# A nanobody against a FeoA domain, one change at a time

Our target was a FeoA domain-containing protein from Thermodesulforhabdus norvegica, a member of a family associated with bacterial ferrous iron uptake.

Target sequence: MLMKDDNPKCGLFYESRGGSTSGREEVIPLSETKPGDQVRLVRLDGGRLMCARLAHMGLYPGVQVTVVSGGRGAPVIVRKGHSTISIGRGMSRKILVQKLNPS

Starting nanobody: QVQLQESGGGLVQAGGSLRLSCKASGITVSNNTMTWYRQAPGKERELVALISTRGREYTVDSVKGRFTISRDNVQNTVYLEMNNLKPEDTAVYYCNALNARTFADYWGQGTQVTVSS

Here is the predicted structure of the unmutated complex.
């Protein structure tokens, strides 16, 4: 596997085993999701500090969340289990997610 | 082996246009999320435009209406059409491919865009 060594994303470790990607292979910025979307985080395009802060909130590649609200310049609110997390507009543009639900 | 080759950069006056190309080999552009990033001196690399495997196009607000991403599956090439260029668009532009199944990603070497006032 060839990895770019000088990019803005955090260290990337990914796993596609048993993948639930069949038929749902679209990856978009979190800022482009809609309420009700179920998504998996796939890449964080920020620096190490941003990624550490997201990881502290339990948000890192592989994590699944449901989008509760967001869009058009507003913060994106996601649900992870019983917790909700507000993600600012600028940061949500730097989080790439895979849509998991069939719509 | 995967290669992404950017081209089409250069020096242009403010208000001008450029079309960047990213020719891929070793992957199929329609099986990847294809993204243009840019990095200006002293700034973090930032996403500019993205086209998903399903053809959904996204551009950031700062370039919305001026930049358009597109894909040619026959030529295995992704484009960034840049119109009404501004000095703040000056940066090295990078093509990125993210495999939608495995999440492996690949980067091009970049092409310089310089917009003079």
């Amino acid at each position: 596997m060839l990895m770019k060594d000088d990019n803005p994303k955090c260290g990337l470790f990914y796993e596609s085993r048993g993948g639930s990607t069949s038929g749902r292979e679209e990856v978009i910025p979190l800022s482009e999701t809609k309420p009700g979307d179920q998504v998996r985080l796939v890449r964080l395009d920020g620096g190490r500090l941003m990624c550490a802060r997201l990881a502290h909130m339990g948000l890192y590649p592989g994590v699944q969340v449901t989008v509760v609200s967001g869009g058009r310049g507003a913060p994106v609110i996601v649900r992870k289990g019983h917790s909700t997390i507000s993600i600012g507009r600028g940061m949500s543009r730097k989080i790439l997610v895979q849509k998991l639900n069939p719509s | 082996q995967v290669q992404l080759q950017e081209s089409g950069g250069g020096l242009v006056q403010a208000g001008g246009s450029l079309r960047l190309s990213c020719k891929a080999s070793g992957i199929t552009v329609s099986n990847n999320t294809m993204t243009w990033y840019r990095q200006a001196p002293g700034k973090e690399r930032e996403l500019v435009a993205l086209i998903s495997t399903r053809g959904r196009e996204y551009t950031v607000d700062s370039v919305k209406g001026r930049f358009t991403i597109s894909r040619d599956n026959v030529q295995n090439t992704v484009y960034l059409e840049m119109n009404n260029l501004k000095p703040e668009d000056t940066a090295v532009y990078y093509c990125n491919a993210l495999n939608a199944r495995t999440f492996a990603d690949y980067w091009g070497q970049g092409t310089q865009v310089t917009v003079s006032s």

The site included a target strand running from Glu26 to Pro29, further strand residues such as Val42, Arg43 and Gln98, and nearby loops and helices. It offered a mixture of charged and hydrophobic side chains. Residues are numbered sequentially along each chain, without an antibody numbering scheme.

Every structure here was predicted, and every outcome came from a computed assessment of the interface rather than a measurement. Each step made one change to the running best, which at first was the starting nanobody.

## 1. T33S

We began in the binder's CDR1 with T33S, at a threonine that only grazed target Val27. The modelled interaction stayed about the same, so the starting design remained the running best. The serine made a hydrogen bond to the backbone of Val27. It had kept threonine's hydroxyl and given up the methyl group, which apparently mattered little.

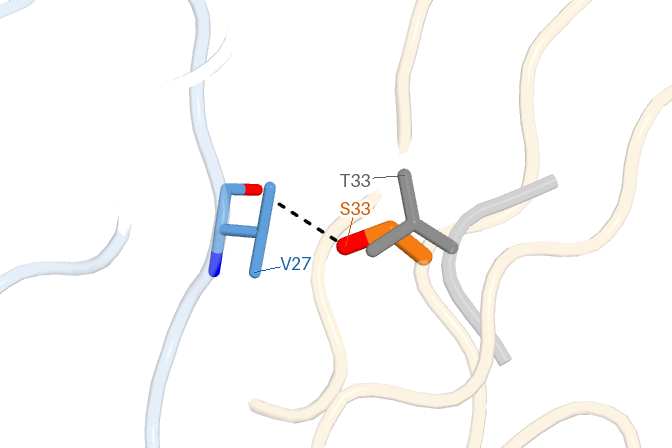
T33S beside target Val27, with the old side chain in gray, the new one in orange and the target in blue. Only one of the repeated predictions is pictured each time, with dashes for its possible hydrogen bonds; the discussion ignores those that don't recur across predictions.

## 2. T33V

T33V took the same threonine, lightly touching target Val27, and replaced its hydroxyl with a methyl group. This variant was expected to be a weaker binder and was set aside. Its placement on the target was too uncertain for us to read contacts. Still, since serine had been tolerated, the hydroxyl was probably the useful part.

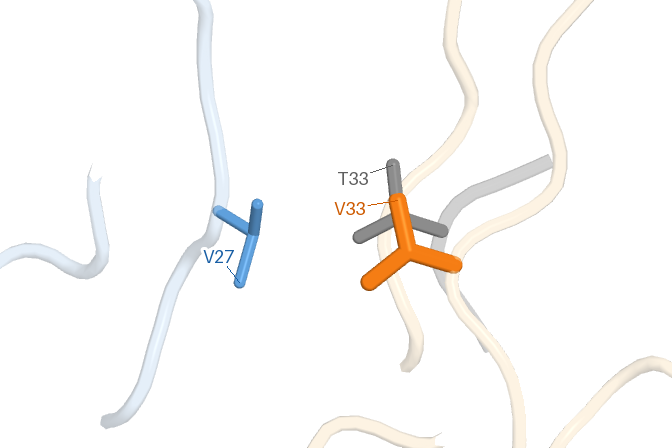
T33V shown with target Val27.

## 3. T53N

In CDR2, T53N replaced a threonine that hydrogen-bonded to the backbone of target Glu25. The modelled interaction got stronger, and this became the running best.

Asparagine kept that backbone bond. Elsewhere, binder Arg54 settled against target Arg24, and the backbone of binder Ala100 gained a hydrogen bond to target Gln98. Perhaps the longer side chain held the same partner while letting the loops sit more comfortably.

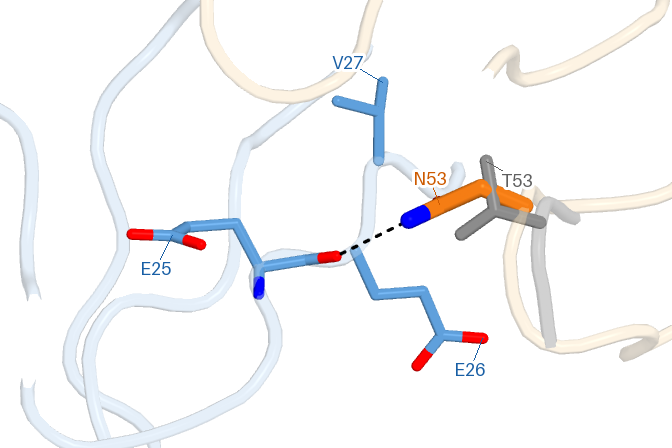
T53N alongside target Glu25, Glu26 and Val27.

## 4. N96S

With T53N carried forward, N96S shortened a CDR3 asparagine that hydrogen-bonded to target Arg43. The prediction was for a weaker binder, so the asparagine stayed. Serine only brushed Arg43, probably because it was too short to make the bond. Binder Thr33 gained packing against target Val27, while binder Arg54 lost its packing against target Arg24.

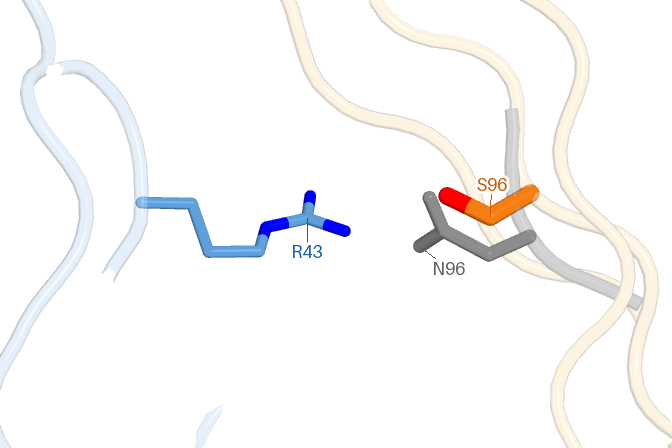
N96S shown with target Arg43.

## 5. R101K

R101K exchanged one positive side chain for another in CDR3, where the arginine made glancing contact with target Ser20, Glu25 and Gln98. Predicted binding was essentially unchanged, and the running best stood. Lysine merely skimmed target Gly23 and Glu25, and binder Arg54 again came away from target Arg24. Neither side chain seemed to contribute much at position 101.

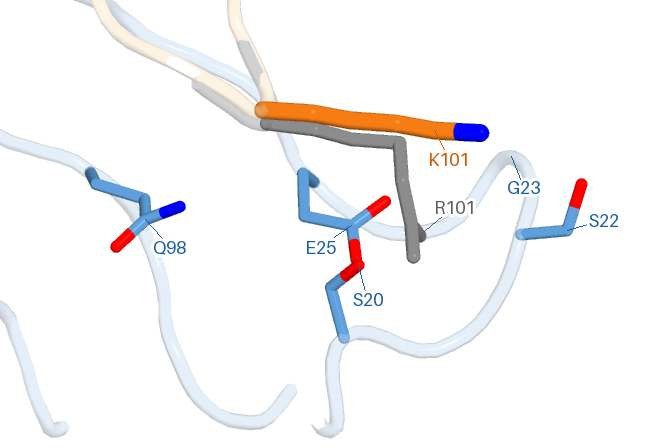
R101K among target Ser20, Gly23, Glu25 and Gln98.

## 6. L50E

Back in CDR2, L50E put a glutamate where leucine rested against target Pro29. The modelled interaction got far weaker, and the change was dropped. No reliable pose emerged, so we could only reason from chemistry. Burying a charge against proline's nonpolar ring would likely mean stripping away its water without supplying a partner.

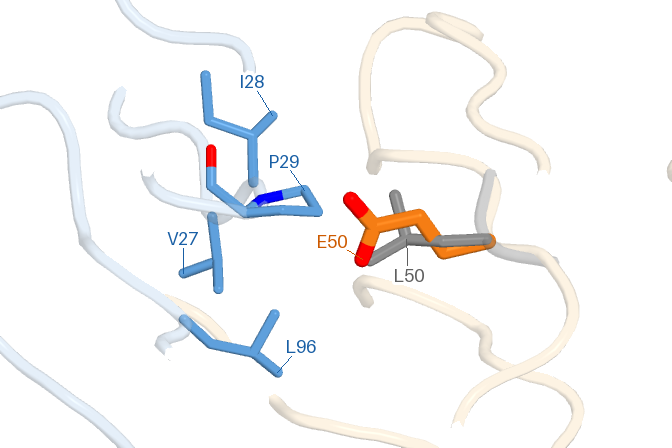
The L50E variant laid onto the earlier design's pose, with target Val27, Ile28, Pro29 and Leu96.

## 7. S52R

Binder Ser52 lay against target Glu26 and hydrogen-bonded to it, and S52R offered that glutamate a positive charge. The result was expected to be a much weaker binder, and serine was retained. Here too, the nanobody could not be placed with confidence. Arginine may simply have been too large for the space, however attractive the charge pairing looked.

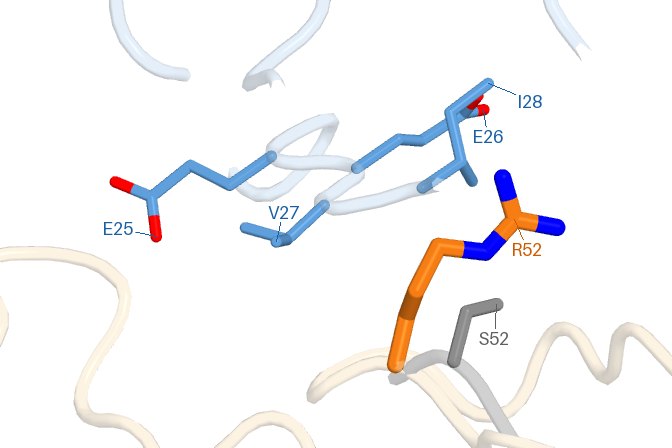
S52R with target Glu25, Glu26, Val27 and Ile28.

## 8. R56H

R56H changed a CDR2 arginine that formed a salt bridge with target Glu26 and also lay near the positive target Lys99. A stronger binder was predicted, and the variant took over as the running best.

Histidine nestled against target Ile28 and Glu32 and hydrogen-bonded to the latter. Those contacts, together with relief from charge repulsion, plausibly outweighed losing both the salt bridge and the packing of binder Arg54 on target Arg24.

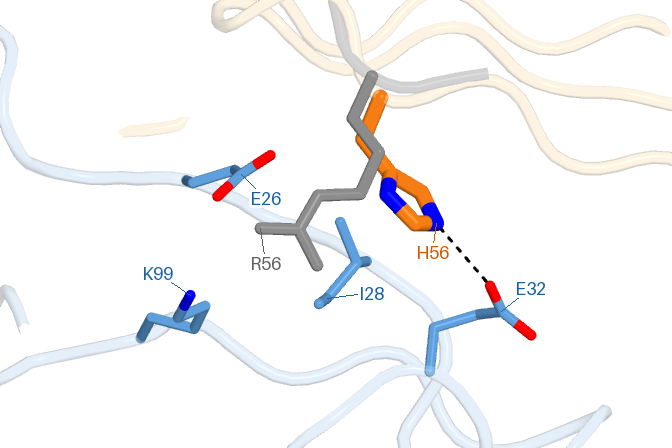
R56H among target Glu26, Ile28, Glu32 and Lys99.

## 9. R54H

The running best now carried T53N and R56H. R54H made another arginine-to-histidine swap, at a residue that leaned on target Glu26. This time the modelled interaction got weaker, and arginine stayed.

Histidine packed against target Arg24 and Glu26 and hydrogen-bonded to the Arg24 backbone. However, binder Ala100 and Arg101 both lost their packing on target Glu25. The local gains may have come with a poorer overall fit, though the contacts left the cause uncertain.

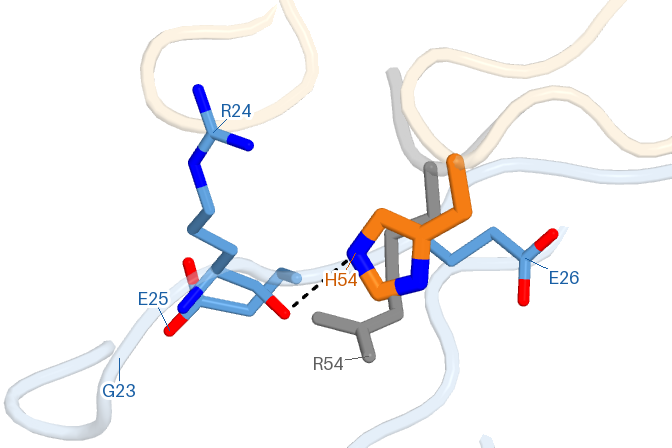
R54H beside target Gly23, Arg24, Glu25 and Glu26.

## 10. L50I

L50I replaced the binder leucine on target Pro29 with its isomer. That left a design expected to be a far weaker binder, and it was not kept.

Isoleucine still met Pro29, but other contacts shifted. Binder Thr33 lost a hydrogen bond to the target Val27 backbone, binder Arg54 lost its packing on target Glu26, and binder His56 traded target Ile28 for Glu26. A salt bridge appeared between binder Glu44 and target Lys94. Branching closer to the backbone may have nudged the nanobody out of its fit along the strand.

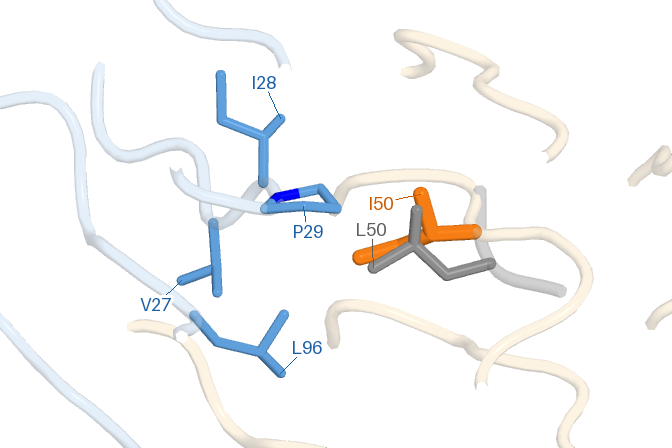
L50I with target Val27, Ile28, Pro29 and Leu96.

## 11. N96W

N96W brought a large aromatic ring to the binder position where asparagine hydrogen-bonded to target Arg43. The modelled interaction became much weaker, leaving the running best as it was.

Tryptophan lay against Arg43 without the hydrogen bond, and binder Asp105 lost its salt bridge to that same arginine. Binder Phe103 also lost packing on target Phe13, although binder Leu98 gained some on target Val27. Together with the serine result, this suggested that Arg43 needed a polar partner of suitable length.

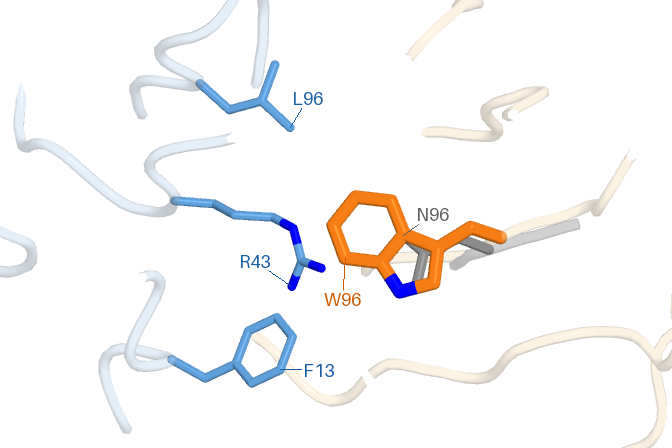
N96W near target Phe13, Arg43 and Leu96.

## 12. F103L

Further along CDR3, F103L replaced a phenylalanine that sat against target Phe13, Arg40, Val42 and Gln98. The leucine version was expected to be a stronger binder, so F103L joined T53N and R56H in the running best.

Leucine held on to target Phe13, Val42 and Gln98 but not Arg40, and binder Ala100 and Arg101 lost their packing on target Glu25. The contacts alone did not explain the gain. Possibly the smaller hydrophobic side chain fitted this patch with less strain.

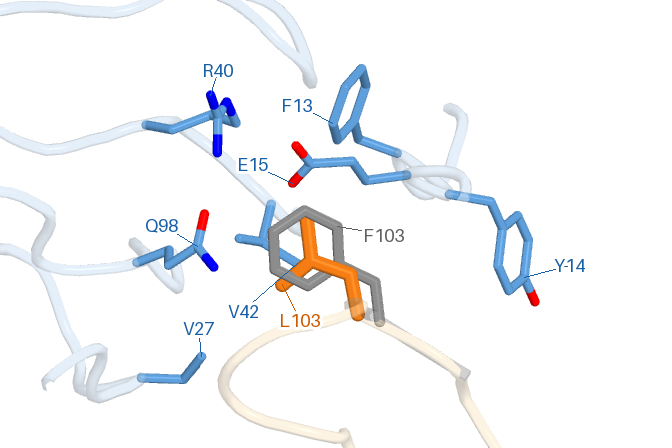
F103L among target Phe13, Arg40, Val42 and Gln98.

## 13. L103G

L103G removed the new leucine's side chain from its place against target Phe13, Val42 and Gln98. The modelled interaction weakened sharply, and leucine was kept.

Glycine made only faint contact with target Leu12 and Tyr14. The hydrogen bonds from binder Asn53 to target Glu25 and from binder Ala100 to target Gln98 disappeared, while binder Arg54 found the target Gly23 backbone and binder Arg101 returned to Glu25. Leucine had probably been anchoring the wider pose.

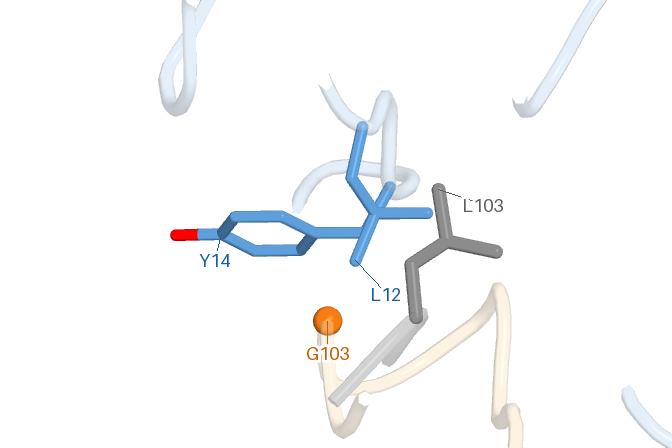
L103G with the old binder laid onto the new pose, beside target Leu12 and Tyr14.

## 14. L98I

L98I altered a CDR3 leucine in contact with target Val27 and Val42. The variant was expected to bind about equally well and was not adopted. Isoleucine kept only the packing on Val27, and binder Asp105 shifted from target Leu12 to Phe13. This position seemed more forgiving of branching than binder position 50.

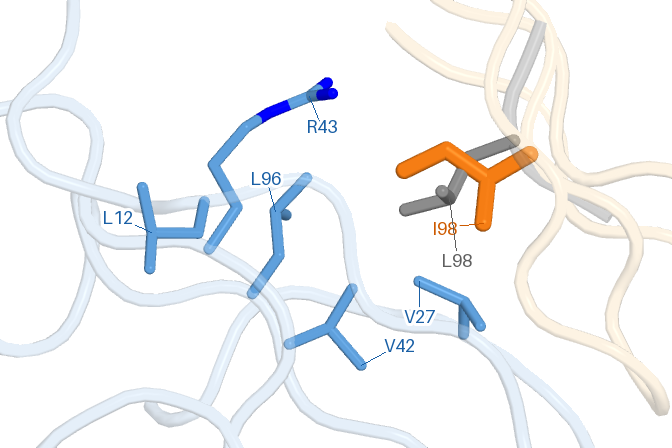
L98I with target Leu12, Val27, Val42 and Leu96.

## 15. L98Y

L98Y put tyrosine in place of that same leucine against target Val27 and Val42. A far weaker binder was predicted, and leucine remained. Tyrosine still packed against Val27, but now neither it nor binder Leu103 did so against Val42. The bulkier ring likely disturbed its neighbor's fit in a way that isoleucine had not.

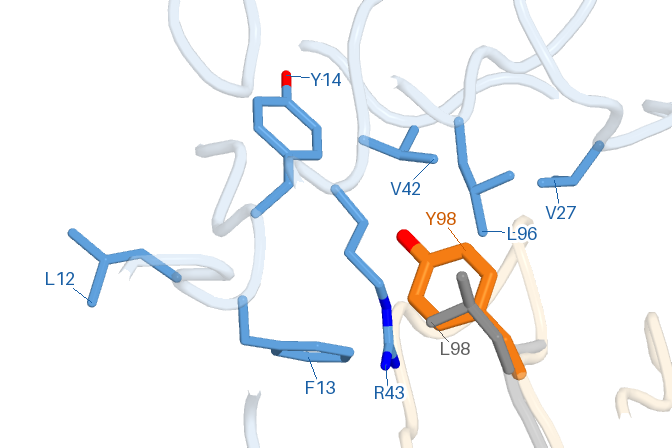
L98Y among target Phe13, Val27, Val42 and Leu96.

## 16. L103S

L103S introduced a small polar side chain where the binder's leucine met target Phe13, Val42 and Gln98. The modelled interaction got much weaker, and the change was discarded.

Serine scarcely reached target Tyr14 and Glu15. Binder Ser52 lost its hydrogen bond to target Glu26, and binder Asp105 its packing on target Leu12. As with glycine, the likely problem was too little hydrophobic bulk.

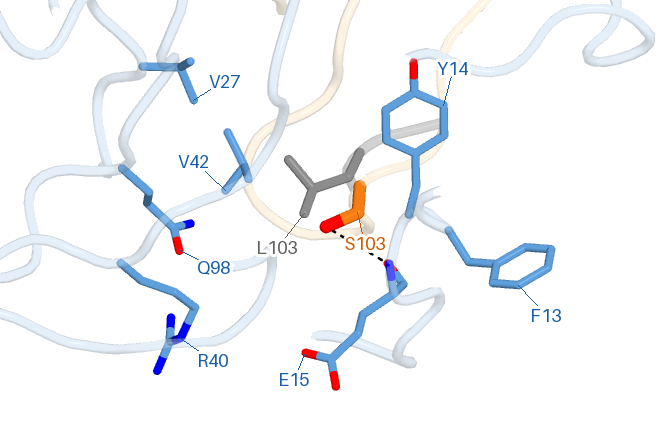
L103S with target Phe13, Tyr14, Glu15, Val42 and Gln98.

## 17. L103I

L103I swapped the binder leucine on target Phe13, Val42 and Gln98 for isoleucine. The modelled interaction held roughly steady, so the running best kept its leucine. Isoleucine retained Val42 and Gln98 and rested on target Tyr14 instead of Phe13. Similar size and hydrophobicity appeared to be enough here.

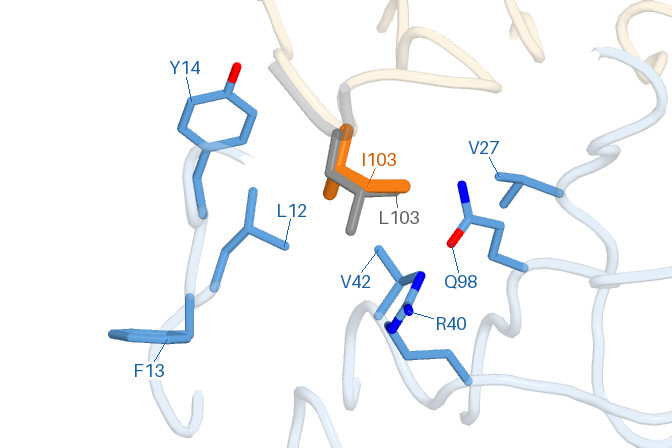
L103I among target Phe13, Tyr14, Val42 and Gln98.

## What this target wants from a binder

The best design overall carried T53N, R56H and F103L. It was expected to be a far stronger binder than the starting nanobody, and its interface was predicted with confidence.

Final sequence: QVQLQESGGGLVQAGGSLRLSCKASGITVSNNTMTWYRQAPGKERELVALISNRGHEYTVDSVKGRFTISRDNVQNTVYLEMNNLKPEDTAVYYCNALNARTLADYWGQGTQVTVSS

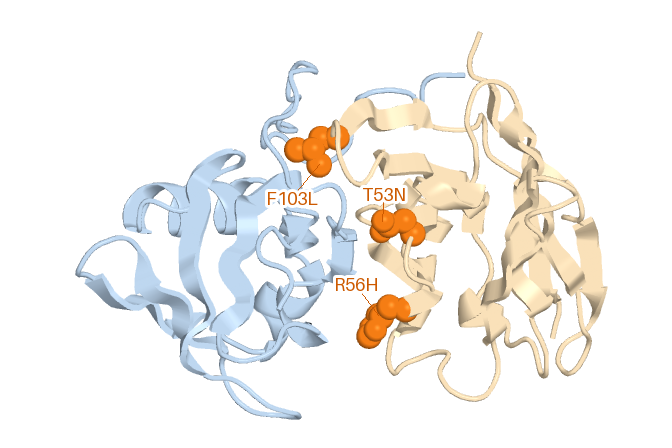
The whole final complex, with the target in pale blue, the binder in pale orange and the side chains that differ from the start as orange spheres.

So what did the predictions favor? First, they favored medium-sized aliphatic side chains on the hydrophobic patches: binder Leu50 on target Pro29, Leu98 on target Val27 and Val42, and Leu103 on target Phe13, Val42 and Gln98. Isoleucine was tolerated at binder positions 98 and 103, but not at 50.

Second, they favored compact polar groups along the target stretch from Glu25 to Glu32. On the binder, that meant a hydroxyl at position 33, serine at 52, asparagine at 53 and histidine at 56. Arginine was preferred to histidine at 54, beside target Glu26, while arginine and lysine served alike at 101.

Third, they favored keeping the polar network around target Arg43. Binder Asn96 did better than either replacement, and it shared that arginine with binder Tyr37 and Asp105, which were never varied.

The predictions argued against a negative charge at binder position 50, bulky side chains at 52, 96 or 98, and very small ones at 96 or 103. They also showed that a new local contact did not guarantee a better design, so each change had to be judged across the whole interface.